Engineer: The binder covers a stretch of strands and neighboring loops on a DUF3757 domain-containing protein, a surface where arginines and acidic residues mingle with hydrophobic side chains.

The target sequence is: MKIEFPAKAAILLSGMLALTAAQAKDPVHSCPVKSTIKQMQKSDGRIEYQAKDSGATWHGESMRGNLSDLAGVRFLEAYLIEGDTRAVCDYVNEAVGIRMSLKLKSPAVPITGWKAEKQPGNGAAYPRCTNEPQDCKFRASSELRVANKT

The starting design, a helical minibinder of 93 residues, is: MSKKEIEEKLRPIVGSVPAGSEEFVKRYNKLSPKKKKKVEKKLFEFLYKLLDEFEKKGVKEENLIDALQEYIDENLEEVLEEMKKILEEVEEE

Predicted starting complex, target first:
């Protein structure tokens, strides 16, 4: 008679080890602190925004603006959208808003500062963080270091 | 959520460059400052109309911005067409 329990136990142990090894290495990300955001004016009048974070590059574009806009904004809040595969960080003042985004290879795992609330009509929740940008932490593997779409 | 709070959350959405809007941005940036402000006002009015429609369908006030984000993501072509319509209206003034 074959003992099935030892084989199933070995499979479970192997599965548990593979799962823990794969997940432990994703880098920690947070919203860019304003002082780390670089801006560049494009020839067509757009302002491009970039910030590096844990091997990834946050990207934003505004259809208009001034190079001084960055100094005048404050962090408003962050979201995890598109099934938690895109993080966005919003910065505002009385006149303008700037959105930075980071596309992720897999759904983000919130670490600190995030609240999820029920969404309209379908029960979906967009995790949201209203703390300081550096405190809106999540773990994820980002897409390649190429500018992401907004 | 207060009216001021909603407007504040709309600013990053109005100000950002969605995929496929490059021609809009070029034409927008050729406008006078007065016409640029009018385009922005009409873009805000468009978004407020969507929020009003969401409320009429039973979306609670605290969920309006999330519903808007979902609408834009799912209906990008329609949003781009409305942006183009707004731009053309202002250009003709």
């Amino acid at each position: 008679m074959k003992i099935e329990f030892p084989a199933k136990a070995a499979i479970l142990l192997s599965g548990m080890l593979a799962l823990t090894a794969a997940q432990a290495k994703d880098p920690v990300h947070s919203c860019p602190v304003k002082s780390t955001i670089k801006q560049m004016q494009k020839s067509d009048g757009r302002i491009e925004y970039q910030a590096k974070d844990s091997g990834a590059t946050w990207h934003g574009e505004s259809m208009r603006g001034n190079l001084s806009d960055l100094a005048g904004v404050r962090f408003l809040e962050a979201y995890l959208i598109e099934g938690d595969t895109r993080a966005v960080c919003d910065y505002v003042n009385e006149a303008v808003g700037i959105r930075m985004s980071l596309k992720l290879k897999s759904p983000a795992v919130p670490i600190t500062g995030w609240k999820a609330e029920k969404q309209p009509g379908n029960g979906a929740a967009y995790p949201r963080c209203t703390n300081e940008p550096q405190d809106c932490k999540f773990r994820a593997s980002s897409e390649l270091r190429v500018a992401n779409k907004t | 959520m207060s009216k001021k709070e909603i407007e504040e959350k709309l600013r990053p959405i109005v100000g950002s460059v969605p995929a496929g809007s490059e021609e809009f941005v070029k034409r927008y940036n050729k406008l006078s400052p007065k016409k640029k402000k009018k385009v922005e006002k009409k873009l805000f009015e468009f978004l407020y109309k969507l929020l009003d429609e969401f409320e009429k369908k039973g979306v609670k006030e605290e969920n309006l911005i999330d519903a808007l984000q979902e609408y834009i993501d799912e209906n990008l072509e329609e949003v781009l067409e409305e942006m183009k319509k707004i731009l053309e209206e202002v250009e003709e003034e």

How do they meet?

Analyst: All structures and binding effects here are computed predictions, not measurements. The binder's first helix lies against target L76, V92 and V96, its second covers target M63, its third reaches target R64, and its fourth faces target R99, Y126 and R128.

Engineer: With that design as the baseline, what do the binder swaps N29Y, N63D and D66E do?

Analyst: The mutant is a better predicted binder and becomes the baseline. In the second helix, Y29 trades hydrogen bonds to the target backbone for packing across target D44, G45 and M63. In the fourth, E66 keeps the salt bridge to target R128 and reaches Y79, while D63 leaves target P120. The binder also shifts, and no single swap can take the credit.

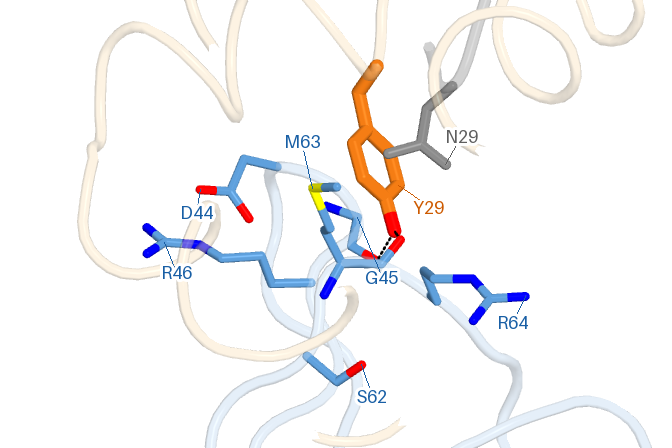
N29Y near target D44, G45 and M63, with the old side chain gray, the new one orange and target residues blue. Here and below, any dashes link polar atoms that lie close in one sampled model; the text follows the consensus of the predictions, so the two can differ.

Engineer: What about G58S, A67S and E74K?

Analyst: They give a poorer predicted binder. Positions 58 and 67 have no lasting target contact before or after, and position 74 loses only a glancing touch with target P6. Binder E22 and V25 lose hold of target R46, so the harm may be indirect.

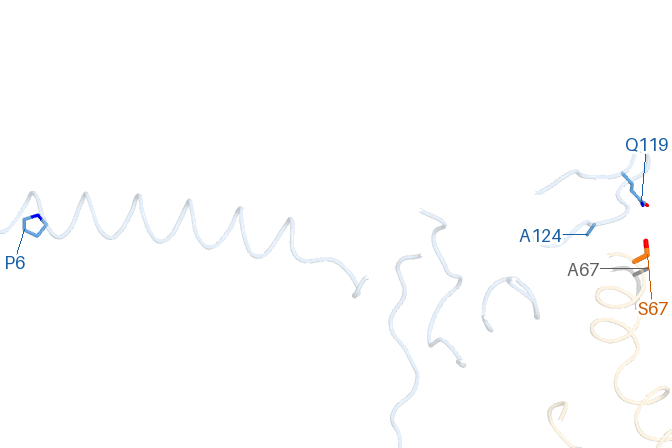
A67S with target P6, Q119 and A124.

Engineer: And R11Y, A19G and K57Q?

Analyst: That mutant is a far poorer predicted binder, with no reliable placement on the target. In the baseline, R11 hydrogen-bonds to the backbone of target N93 and E94, A19 rests against target E61, and K57 reaches target I3 and F5. Tyrosine probably cannot reproduce arginine's bonds, though any of the swaps could be responsible.

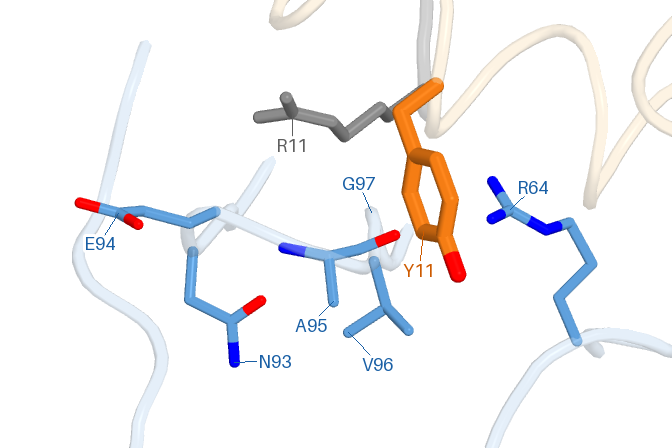
R11Y laid onto the baseline pose, near target N93, E94 and V96.

Engineer: How do V14D, Y29N and E66I fare?

Analyst: The result is a much poorer predicted binder, whose position is uncertain. The swaps remove the ring lying against target M63 and the charge paired with target R128. They also put an acid where V14 grazes target R64. Their separate costs are unknown.

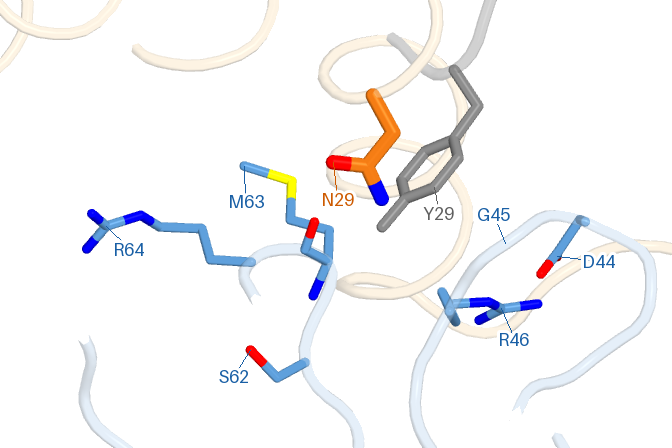
Y29N overlaid on the baseline pose, with target D44, G45 and M63.

Engineer: Suppose the swaps are V25N and Y29Q.

Analyst: Predicted binding is about the same, so the baseline stays. N25 still leans on target R46, and Q29 touches target G45 while hydrogen-bonding to the backbone of M63. That bond may offset the missing ring. Elsewhere, binder E66 loses its salt bridge to target R128 but gains contact with Y126.

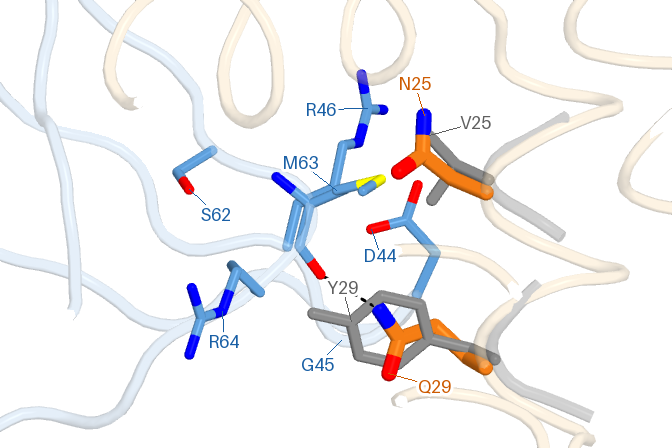
Y29Q and V25N beside target G45, R46 and M63.

Engineer: What happens with K57M and E70A?

Analyst: This is a poorer predicted binder. Methionine loses the lysine's hydrogen bond to the target backbone at I3 and its contact with F5. Alanine still touches target Y126 but no longer P6. The binder shifts and loses contacts with target R46, so either original side chain may help hold it in place.

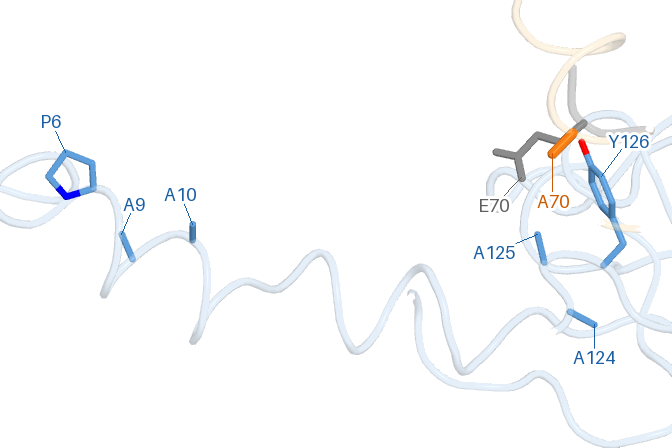
E70A near target P6 and Y126.

Engineer: And Y29E with E40V?

Analyst: It is a comparable predicted binder, and neither swap is kept. E29 retains only the contact with target G45. V40, in the third helix, still lies against target R64 without the salt bridge. Neither the ring nor that charge pair seems essential here, although new contacts with target S62, P120 and N122 may compensate.

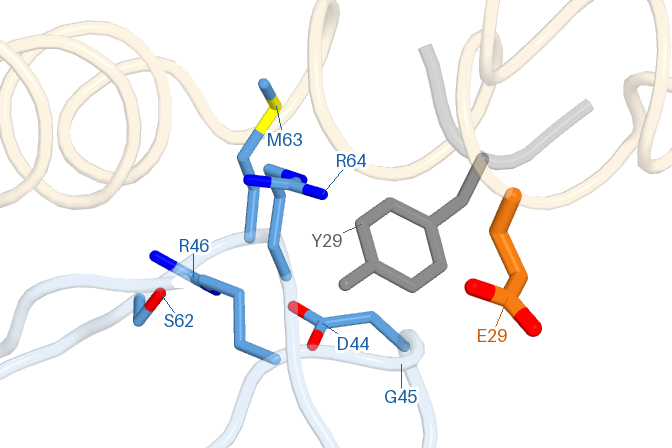
Y29E with target D44, G45 and M63.

Engineer: What of E66M, Q69K and E70M, all in the fourth helix?

Analyst: Together they make a far poorer predicted binder. Both methionines find packing, but position 66 loses its salt bridge to target R128. K69 pairs with target E77 and D90 yet sits near the positive R99, and binder K9 loses target E77 as the pose shifts. This arginine-bearing patch may prefer an acidic partner.

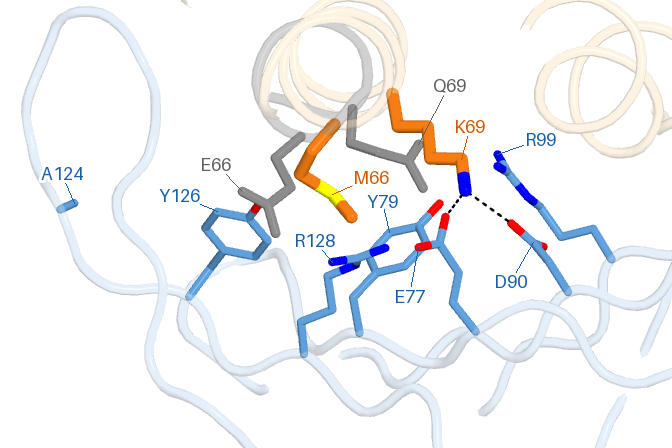
E66M and Q69K among target E77, D90, R99 and R128.

Engineer: What do E5K and Q69D do?

Analyst: They yield a better predicted binder, and both carry into the new baseline. D69 replaces a hydrogen bond to target R99 with a salt bridge, and binder D63 now pairs with target R128. Position 5 makes no lasting contact either way, so charge matching at 69 is the likelier cause, though it is not isolated.

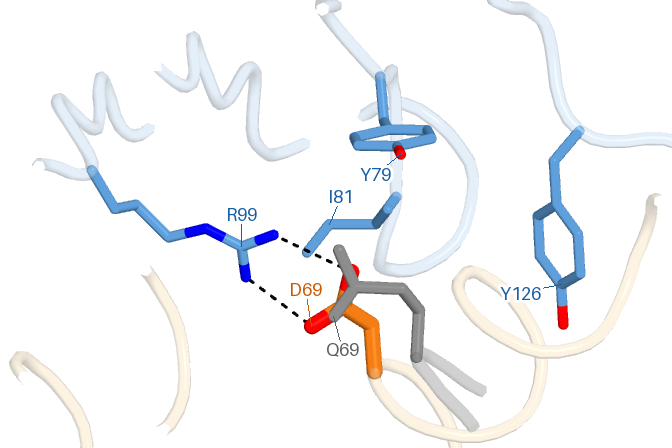
Q69D beside target R99 and Y126.

Engineer: From there, how about G15Y and Y29Q?

Analyst: The mutant is neither a better nor a poorer predicted binder, and the baseline stands. In the first helix, Y15 keeps glycine's backbone hydrogen bond to target M63, adds packing against M63, R64 and V96, and hydrogen-bonds to R64. Q29 gives up the ring's packing against target R46 and M63. The added contacts bring no net gain.

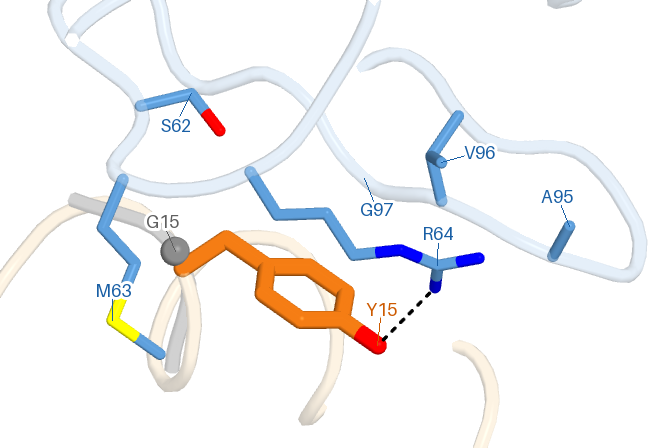
G15Y near target M63, R64 and V96.

Engineer: And V25N, Y28W and E66D?

Analyst: That is a far poorer predicted binder. N25 loses target D44, while W28 stays against target M63 and adds a hydrogen bond to its backbone. The shorter D66 keeps target R128 but loses Y79, and binder D63 loses its own bridge to that arginine. Reach at 66 may matter, but these contacts do not clearly explain so large a drop.

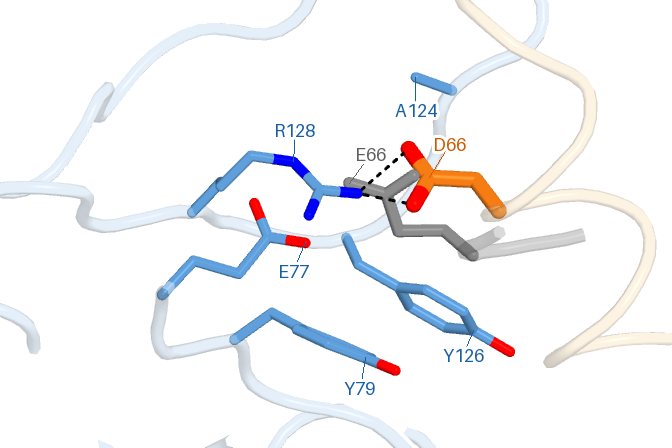
E66D with target Y79, Y126 and R128.

Engineer: What if G15Y comes with S16V?

Analyst: The pair gives a much poorer predicted binder, with no dependable pose. Baseline S16 only brushes target E61 and R99. Since Y15 is tolerated alongside Q29, suspicion falls on valine, whose branched side chain may strain the helix, or on the combination.

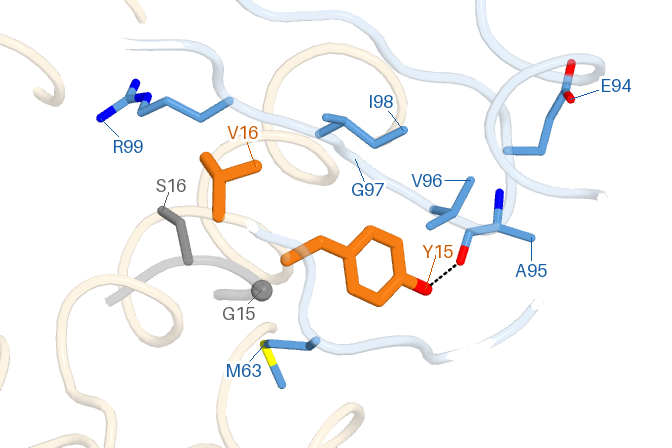
G15Y and S16V laid onto the baseline pose, near target M63, V96 and R99.

Engineer: And G15Y with E66D?

Analyst: This mutant is a poorer predicted binder. Y15 again makes its extra contacts, but D66 keeps only the bridge to target R128, losing Y79 and Y126, and the binder shifts. That fits the idea that glutamate's extra carbon helps it reach the aromatic surface.

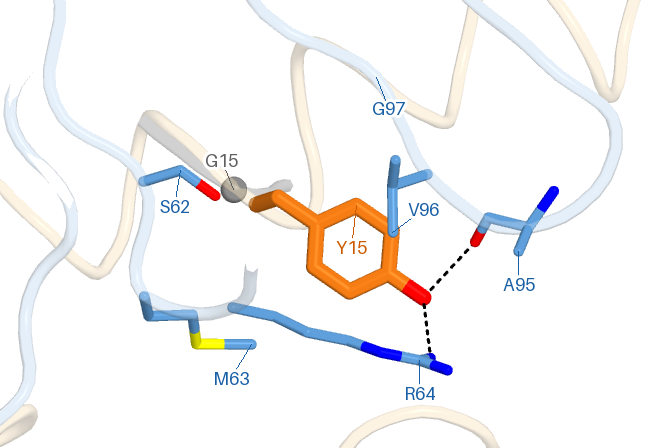
G15Y beside target M63, R64 and V96.

Engineer: How do V25N and Y29Q fare on the present baseline?

Analyst: Here they make a poorer predicted binder. N25 loses target D44, and Q29 loses packing against target R46 and M63 along with a hydrogen bond to the G45 backbone. Binder V25 and Y29 are more engaged in this baseline than in the previous one, which may be why the same swaps now carry a cost.

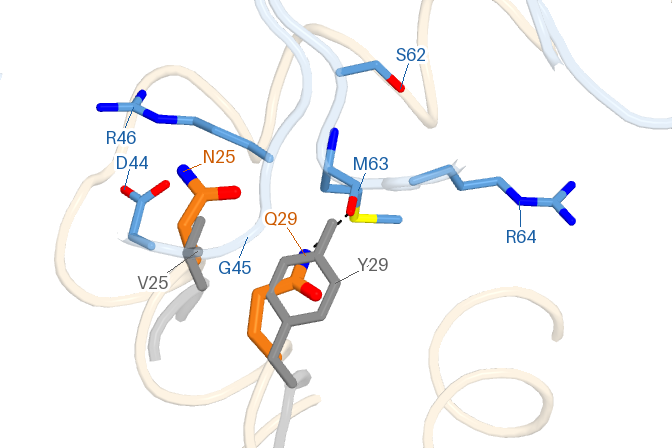
Y29Q and V25N with target D44, G45, R46 and M63.

Engineer: What about V14E and E40Q?

Analyst: They produce a far poorer predicted binder that cannot be placed with confidence. Q40 lacks the charge that pairs with target R64, though an earlier mutant tolerates valine there. V14 lightly touches target M63 and R64, and both mutants with an acid at 14 lose a reliable pose. Charge may be unwelcome there, but neither mutant isolates it.

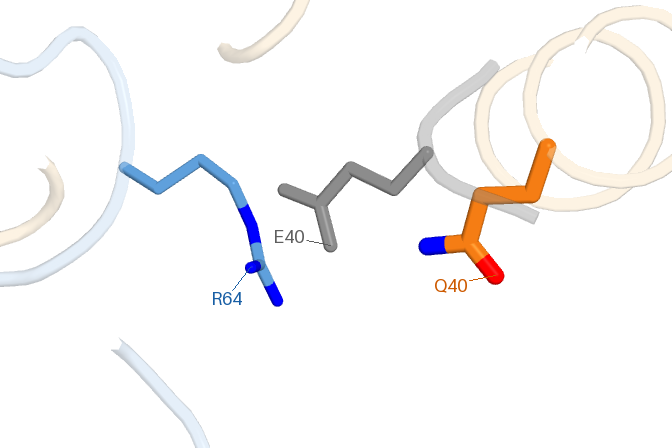
E40Q overlaid on the baseline pose, beside target R64.

Engineer: Which design comes out best overall?

Analyst: The one carrying E5K, N29Y, N63D, D66E and Q69D. It is a far better predicted binder than the start, and its interface is modelled with confidence.

Its sequence is: MSKKKIEEKLRPIVGSVPAGSEEFVKRYYKLSPKKKKKVEKKLFEFLYKLLDEFEKKGVKEEDLIEALDEYIDENLEEVLEEMKKILEEVEEE

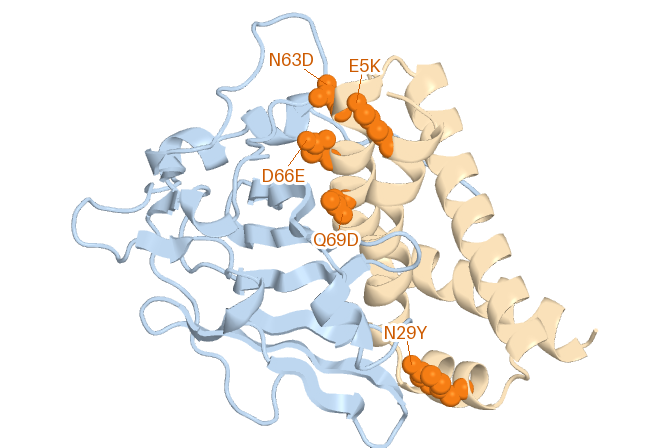
The final complex, with the target pale blue, the binder pale orange and side chains that differ from the start as orange spheres.

Engineer: So what does this target want from a binder?

Analyst: The predictions favor an acidic fourth helix, with D69 facing target R99, and D63 and E66 facing target R128. Glutamate seems to suit position 66 because it also reaches target Y79 and Y126. Around target M63, the favored design places hydrophobic and aromatic side chains, namely P18, F24, Y28 and Y29, with V25 against target R46. Position 29 accepts polar replacements in some settings.

In the first helix, E8 and K9 pair with target R74 and E77, P12 rests on target V92, and R11 and G15 hydrogen-bond to the target backbone, though their individual worth is untested. With the caution that every swap comes in company, the predictions argue against acids at 14, valine at 16, replacing R11 or K57, shortening E66, and stripping negative charge from the fourth helix.